Nanobody Replacements at the Surface of Hypoxic Response Protein 1

The target is hypoxic response protein 1, a bacterial protein with this sequence: MDVKEIMTPNPEYLLATSTLSDAAKKMRELDTGFLPIGDRATDKLIGTITDRDIVICGLAAGKDLNTPVENVMHKGVFYCFENDDVRKASKYMRENQIRRLVVLNDDKKLTGVLSLGDIAVNCPEERIKGETLEEISKH

The binder is a nanobody that starts as: QLQLVESGGGLVQAGGSMRLSCAASGTESNYLVGWHRQAPGKQRELVAQIFQPTIGYDDSVKGRFTISRDNTKNTVYLQMNSLKVEDTAVYYCAADHVPGGPWDYWGQGTQVTVSS

Folding the sequences together gives this model.
């Protein structure tokens, strides 16, 4: 089973200079709590941000809505490829204790996001594995 | 900073096998490595890539080529089996440490020629 069969398609990333307000609006528009952050000049993916990051690391830390996402984001990106095996992607998520992977195509372009939720709904054998359930319950 | 050196190319008869090596002189622990090839008169194309534990192949080589990585030697291999004349190309190793965008580092290339 390939990652692309169960992932959430989403080819959009935020720019590092996008504000927390821009991030929140985009999250509402796309109905997601997670966005990759990229560099327009290089098309490299340089970080990620969640709705929790905006609240906890942004607003609760006294930052205003005009703060650039690069000041709040997690630097670096955990990722996989569309044609990767879901079990290998699930193992990678468990080993790194992460809930989401950015998904790229063979041209290294962003195509979507794989979440533990996507695995749980669409891959019953991986959902039943204690390792995957344990990672979900830690959050 | 990262230097990539390909080796293992040469002449092989159709149906034969060959192993290419991409030795890296850097100190990165895990990074994306891709084998590319450019046949005469064609554009360079990705053939296989590895970012442990994930591996990807172009459809034209699935089942015939295997990419692997030896971390102790900082070397990536491309095992090529059941070679066809159409596999004739210069093979290049490339690497990224940040995903997306163009490949950051390229090797000089190694010629693979498959004779009928």
């Amino acid at each position: 089973m390939d990652v692309k069969e169960i992932m959430t398609p989403n080819p959009e990333y935020l720019l590092a200079t996008s504000t927390l307000s821009d991030a929140a609006k985009k999250m509402r528009e796309l109905d997601t709590g997670f966005l990759p952050i990229g560099d327009r000049a290089t098309d490299k993916l340089i970080g990620t941000i969640t709705d929790r990051d905006i609240v906890i690391c942004g607003l609760a830390a006294g930052k205003d809505l005009n703060t650039p996402v690069e000041n709040v984001m997690h630097k670096g990106v955990f990722y996989c490829f569309e044609n990767d095996d879901v079990r290998k992607a699930s193992k990678y998520m468990r080993e790194n204790q992460i809930r989401r992977l950015v998904v790229l195509n063979d041209d290294k372009k962003l195509t979507g996001v794989l979440s533990l939720g996507d695995i749980a709904v669409n891959c019953p054998e991986e959902r039943i594995k204690g390792e995957t359930l344990e990672e979900i319950s830690k959050h | 900073q990262l230097q990539l050196v390909e080796s293992g190319g040469g002449l092989v008869q159709a149906g034969g096998s060959m192993r290419l090596s991409c030795a890296a002189s850097g100190t990165e622990s895990n990074y994306l490595v891709g084998w590319h090839r450019q046949a005469p008169g064609k554009q360079r194309e990705l053939v296989a890539q590895i970012f442990q534990p994930t591996i990807g192949y172009d459809d034209s080589v699935k089942g015939r080529f295997t990419i692997s990585r030896d971390n102790t030697k900082n070397t990536v291999y491309l095992q090529m089996n059941s070679l066809k004349v159409e596999d004739t190309a210069v093979y290049y190793c490339a690497a990224d440490h940040v995903p997306g965008g163009p490949w950051d580092y390229w090797g000089q290339g190694t010629q693979v020629t498959v004779s009928s």

Numbering is sequential along each chain and follows no antibody scheme. The site on the target includes Tyr79, Cys80 and Phe81 on a strand, Lys88, Ala89 and Tyr92 on a helix, and Asp43, Lys44, Leu45, Asp84 and Lys108 in loops. All structures and outcomes here are computed rather than measured, so read every effect on binding as a prediction. Each mutant is built on and compared with the baseline, the best design so far.

What does Phe51Tyr do in the binder's CDR2?

Prediction: Modeled affinity is higher. The ring still rests against target Tyr79 and Tyr92 and now also hydrogen bonds to Tyr92. That bond plausibly outweighs a lost contact between binder Gln49 and target Phe81. This mutant becomes the baseline.

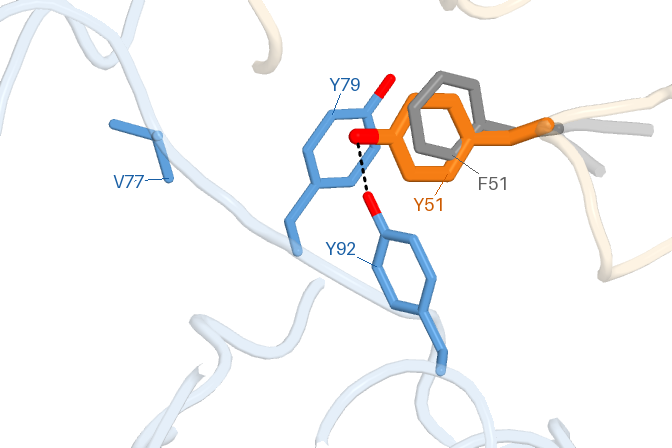
Phe51Tyr is shown with the old side chain in gray, the new one in orange, and target Val77, Tyr79 and Tyr92 in blue. In every panel, a dashed line is a polar contact in that particular model; the text goes by what most predictions agree on, which may be fewer bonds.

How does Gly100Leu fare in CDR3?

Prediction: Computed affinity is far lower, so glycine stays. Its backbone hydrogen bonds to target Lys44, whereas the mutant cannot be placed reliably. Glycine needs little room and allows unusual backbone angles, either of which may matter here.

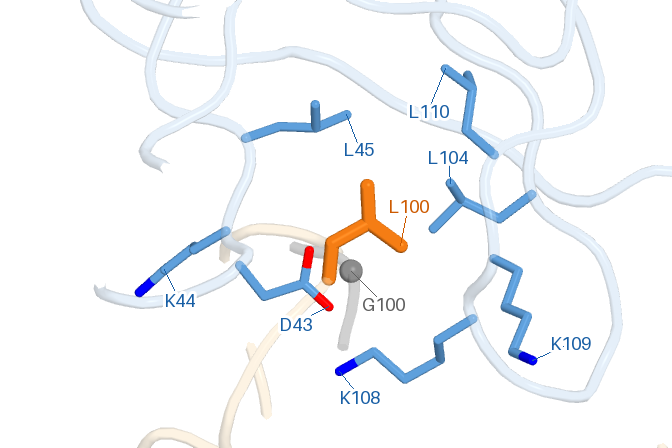
Gly100Leu appears with target residues including Asp43, Lys44, Leu45 and Lys108.

What follows from Leu32Ile in CDR1?

Prediction: The mutant has much lower predicted affinity and is set aside. Leucine lies against target Phe81, but isoleucine yields no dependable model of the complex. Moving the branch closer to the backbone may spoil the fit.

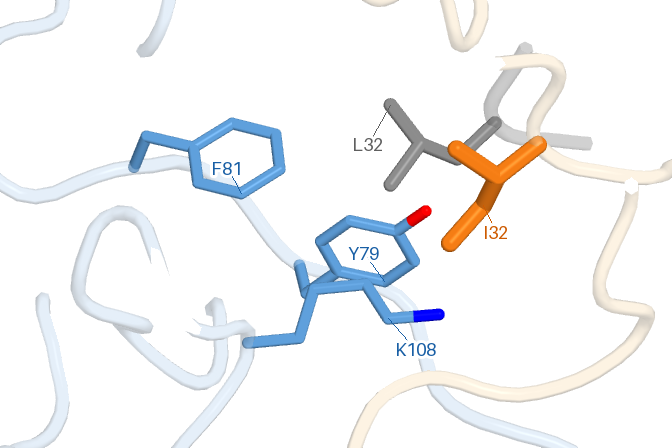
Leu32Ile is drawn with target Tyr79, Phe81 and Lys108.

Back in CDR3, what about Gly101Arg?

Prediction: Expected affinity is far lower, and the baseline stands. The glycine backbone hydrogen bonds to target Lys108, while the mutant's binding geometry is uncertain. Arginine's bulk, or its positive charge near the target's lysines, could be responsible.

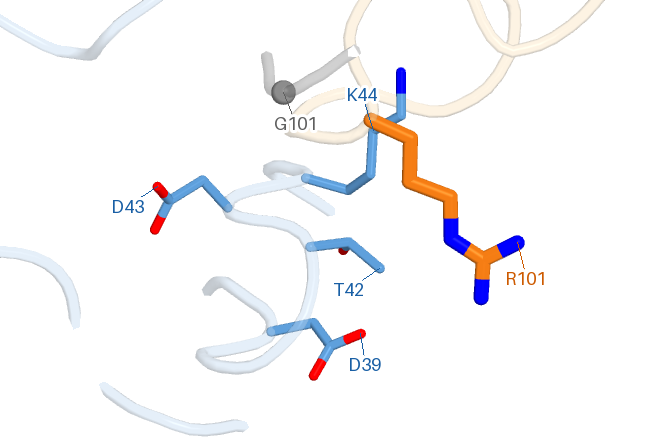
Gly101Arg is overlaid on the baseline pose beside target Asp39, Thr42, Asp43 and Lys44.

And Gly101Tyr at the same position?

Prediction: Again, modeled affinity is far lower, and glycine is kept. No trustworthy pose shows whether the bond to target Lys108 survives. Since tyrosine is neutral, crowding or lost backbone freedom explains the two replacements better than charge alone.

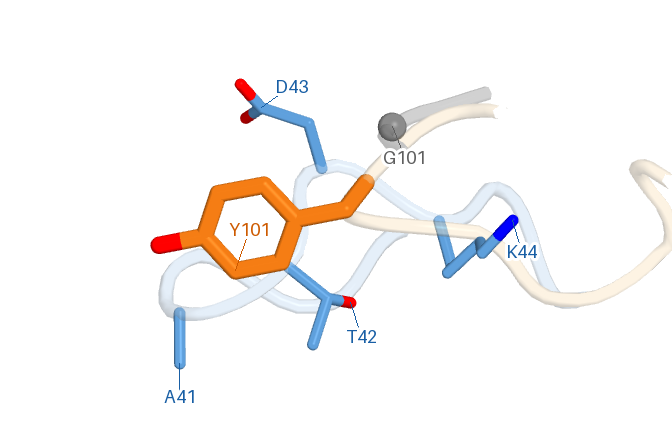
Gly101Tyr is overlaid on the baseline pose beside target Ala41, Thr42, Asp43 and Lys44.

What happens with Pro53Gln in CDR2?

Prediction: Computed affinity is much lower, so the replacement is dropped. Proline sits against target Tyr92, and the mutant has no convincing placement. A flexible polar chain may be a poor substitute for a nonpolar ring there.

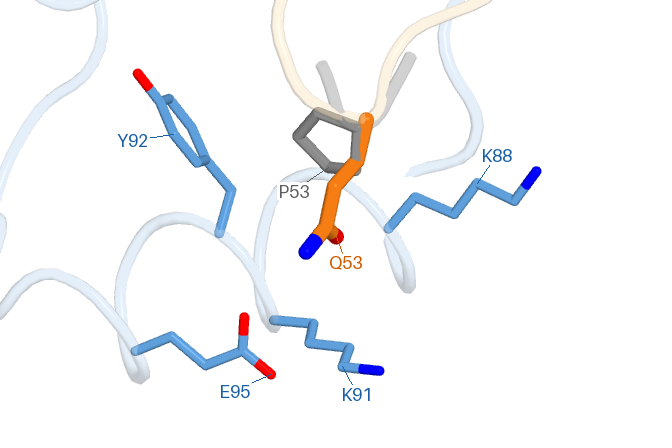
Pro53Gln is superimposed on the baseline pose near target Lys88, Lys91, Tyr92 and Glu95.

How does CDR1 respond to Leu32Tyr?

Prediction: Far lower affinity is expected, and leucine remains. The mutant's pose is too uncertain to say what becomes of the contact with target Phe81. Together with isoleucine, this suggests that the position depends on leucine's particular shape.

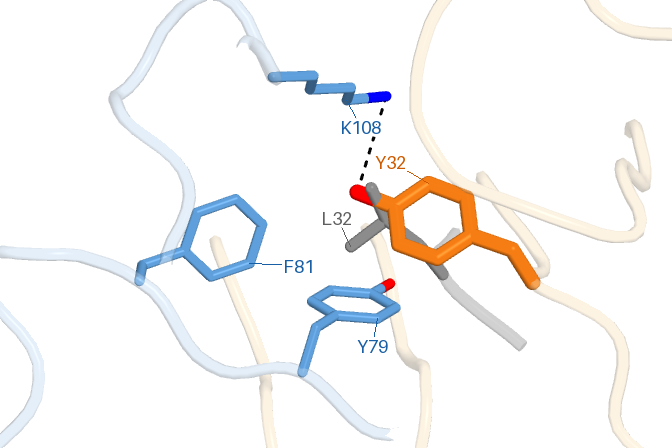
Leu32Tyr is shown alongside target Tyr79, Phe81 and Lys108.

What is the effect of Trp103Gln in CDR3?

Prediction: Modeled affinity comes out much lower, leaving the baseline as it is. Tryptophan leans on target Lys108, and no reliable arrangement emerges with glutamine. A broad aromatic face can cover a lysine's hydrocarbon stem and attract its charge, which glutamine probably cannot match.

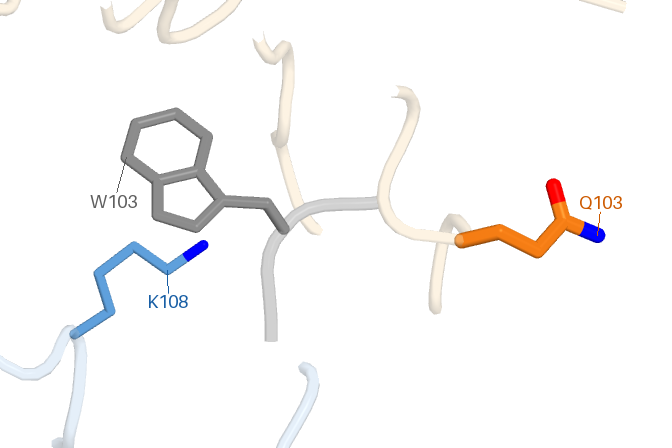
Trp103Gln is laid over the baseline pose next to target Lys108.

Returning to CDR2, what does Pro53Phe do?

Prediction: Computed affinity is higher, making this the new baseline. Where proline meets only target Tyr92, phenylalanine also reaches Cys80, Asp84, Lys88 and Ala89. Its neighbors adjust: binder Gln52 now touches target Tyr92 and binder Thr54 touches target Phe81, while binder Tyr51 loses both its hydrogen bond and its packing with Tyr92. The larger ring's coverage of the helix and adjoining surface seems to repay that loss.

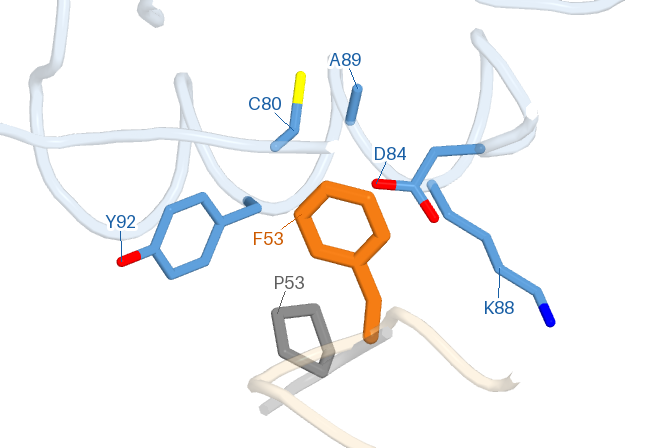
Pro53Phe appears among target Cys80, Asp84, Lys88, Ala89 and Tyr92.

Next door, how does Thr54Ser fare?

Prediction: This mutant has higher predicted affinity and is carried forward. Serine keeps the hydrogen bond to target Asp84 but gives up threonine's contact with Phe81. The contacts alone do not explain the gain, though a hydroxyl without the neighboring methyl may fit more easily.

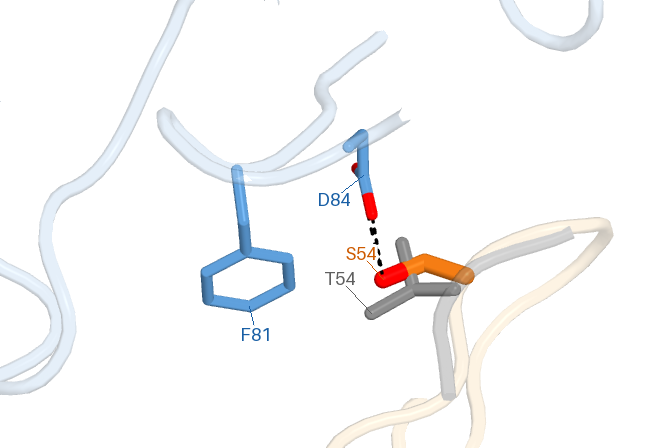
Thr54Ser is drawn with target Phe81 and Asp84.

What comes of Pro102Gln in CDR3?

Prediction: Expected affinity is about the same, so the baseline keeps proline. Both residues hydrogen bond to target Lys44 through the backbone, which may be why the side chain makes little difference.

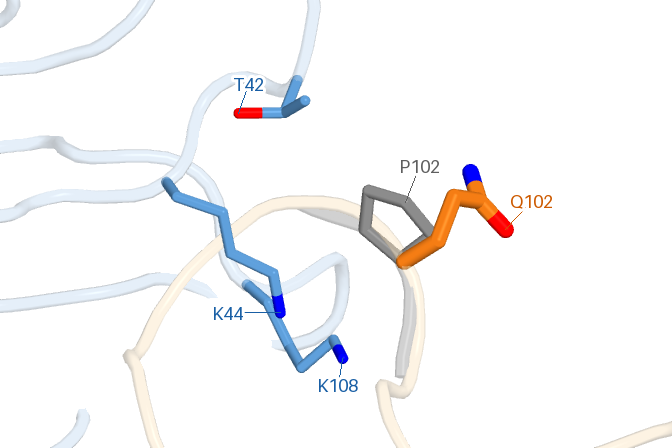
Pro102Gln is shown near target Thr42, Lys44 and Lys108.

What about Gln52Leu in CDR2?

Prediction: Modeled affinity is essentially unchanged, and glutamine stays. Either side chain lies against target Tyr92, suggesting that this contact does not need the amide. Binder Val98 loses touch with target Ile46 at no evident net cost.

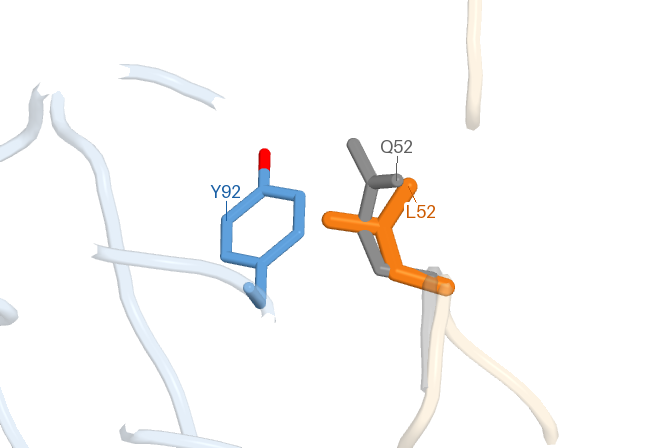
Gln52Leu appears beside target Tyr92.

How does the CDR3 pair Pro102Leu/Asp104Asn fare?

Prediction: Computed affinity is lower, and neither replacement is kept. Leu102 retains the backbone bond to target Lys44, but the salt bridge from binder Asp104 to that lysine becomes a hydrogen bond from neutral asparagine. Binder Gly101 gains a main-chain bond with target Asp43, and binder Val98 parts from target Ile46. The lost charge is a plausible cause, but Asp104Asn is never tested alone.

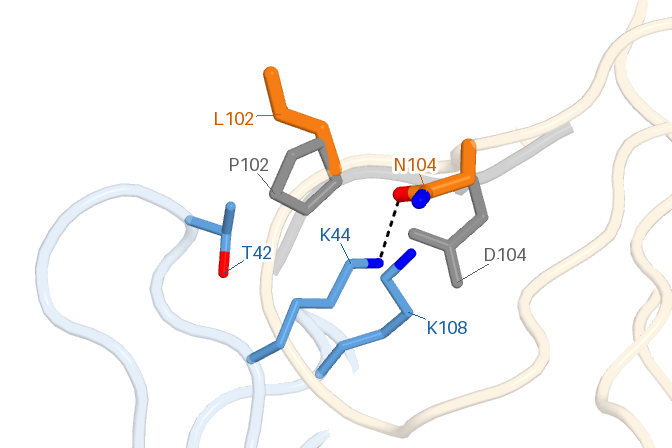
Pro102Leu/Asp104Asn is drawn with target Thr42, Lys44 and Lys108.

What does Glu28Ile/His97Glu do, spanning CDR1 and CDR3?

Prediction: Higher affinity is computed, and both replacements join the baseline. Neither position makes lasting contact with the target before or after, so contacts offer no explanation. Loop shape or longer-range electrostatics might contribute, and neither replacement can be credited separately.

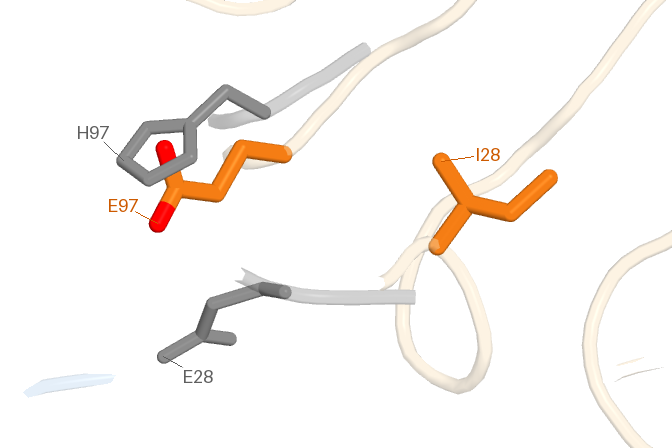
Glu28Ile/His97Glu is shown with the earlier binder laid onto the new pose and no target residue near enough to draw.

What follows from Pro99Leu in CDR3?

Prediction: Modeled affinity is far lower, so proline is retained. Leucine preserves the main-chain bond with target Leu45 and the contact with Tyr79, and even reaches target Leu104. Binder Gln49, which touches target Phe81 again in the baseline, loses that contact. These shifts hardly account for so large a drop; perhaps proline's rigidity holds the loop in its binding shape.

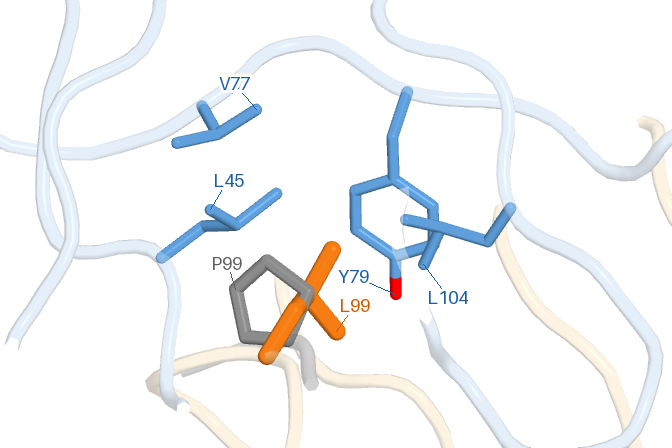
Pro99Leu appears with target Leu45, Val77, Tyr79 and Leu104.

How does CDR2 respond to Phe53Tyr?

Prediction: Expected affinity stays about level, and phenylalanine remains. Tyrosine keeps the contacts with target Asp84, Lys88, Ala89 and Tyr92 and adds a hydrogen bond to Asp84. It no longer touches target Cys80, however, and binder Gln49 leaves target Phe81. The gain and losses may cancel.

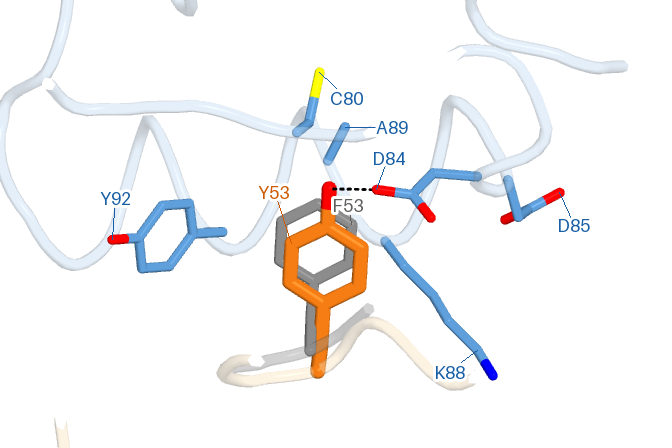
Phe53Tyr is shown among target Cys80, Asp84, Asp85, Lys88, Ala89 and Tyr92.

The best design overall carries Glu28Ile/Phe51Tyr/Pro53Phe/Thr54Ser/His97Glu, and its predicted affinity is far higher than that of the starting nanobody. Its interface is modeled with confidence, and its sequence is: QLQLVESGGGLVQAGGSMRLSCAASGTISNYLVGWHRQAPGKQRELVAQIYQFSIGYDDSVKGRFTISRDNTKNTVYLQMNSLKVEDTAVYYCAADEVPGGPWDYWGQGTQVTVSS

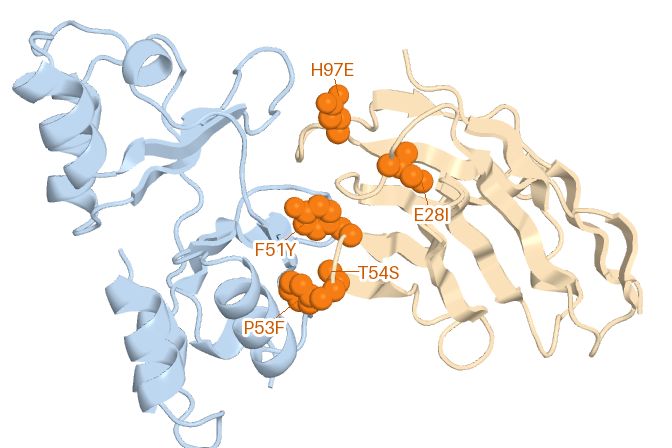
The whole final complex shows the target in pale blue, the binder in pale orange, and side chains that differ from the start as orange spheres.

So what does this target want from a binder? Around its aromatic residues and helix, the predictions favor well-fitted hydrophobic and aromatic side chains: binder Leu32 against target Phe81, Tyr51 against target Tyr79, and phenylalanine or tyrosine at position 53 against target Lys88, Ala89 and Tyr92. They also favor a small hydroxyl side chain, Ser54, facing target Asp84, and Ile28 with Glu97 as a pair outside the direct contacts.

Around target Lys44 and Lys108, the favored CDR3 offers salt bridges from Asp96 and Asp104, the aromatic face of Trp103, and backbone hydrogen bonds from Val98 through Pro102. Binder positions 52 and 102 show some tolerance. The predictions argue against bulk at Gly100 or Gly101, reshaping Leu32, giving up the ring of Pro99, glutamine at 53 or 103 and, less certainly, removing the charge of Asp104.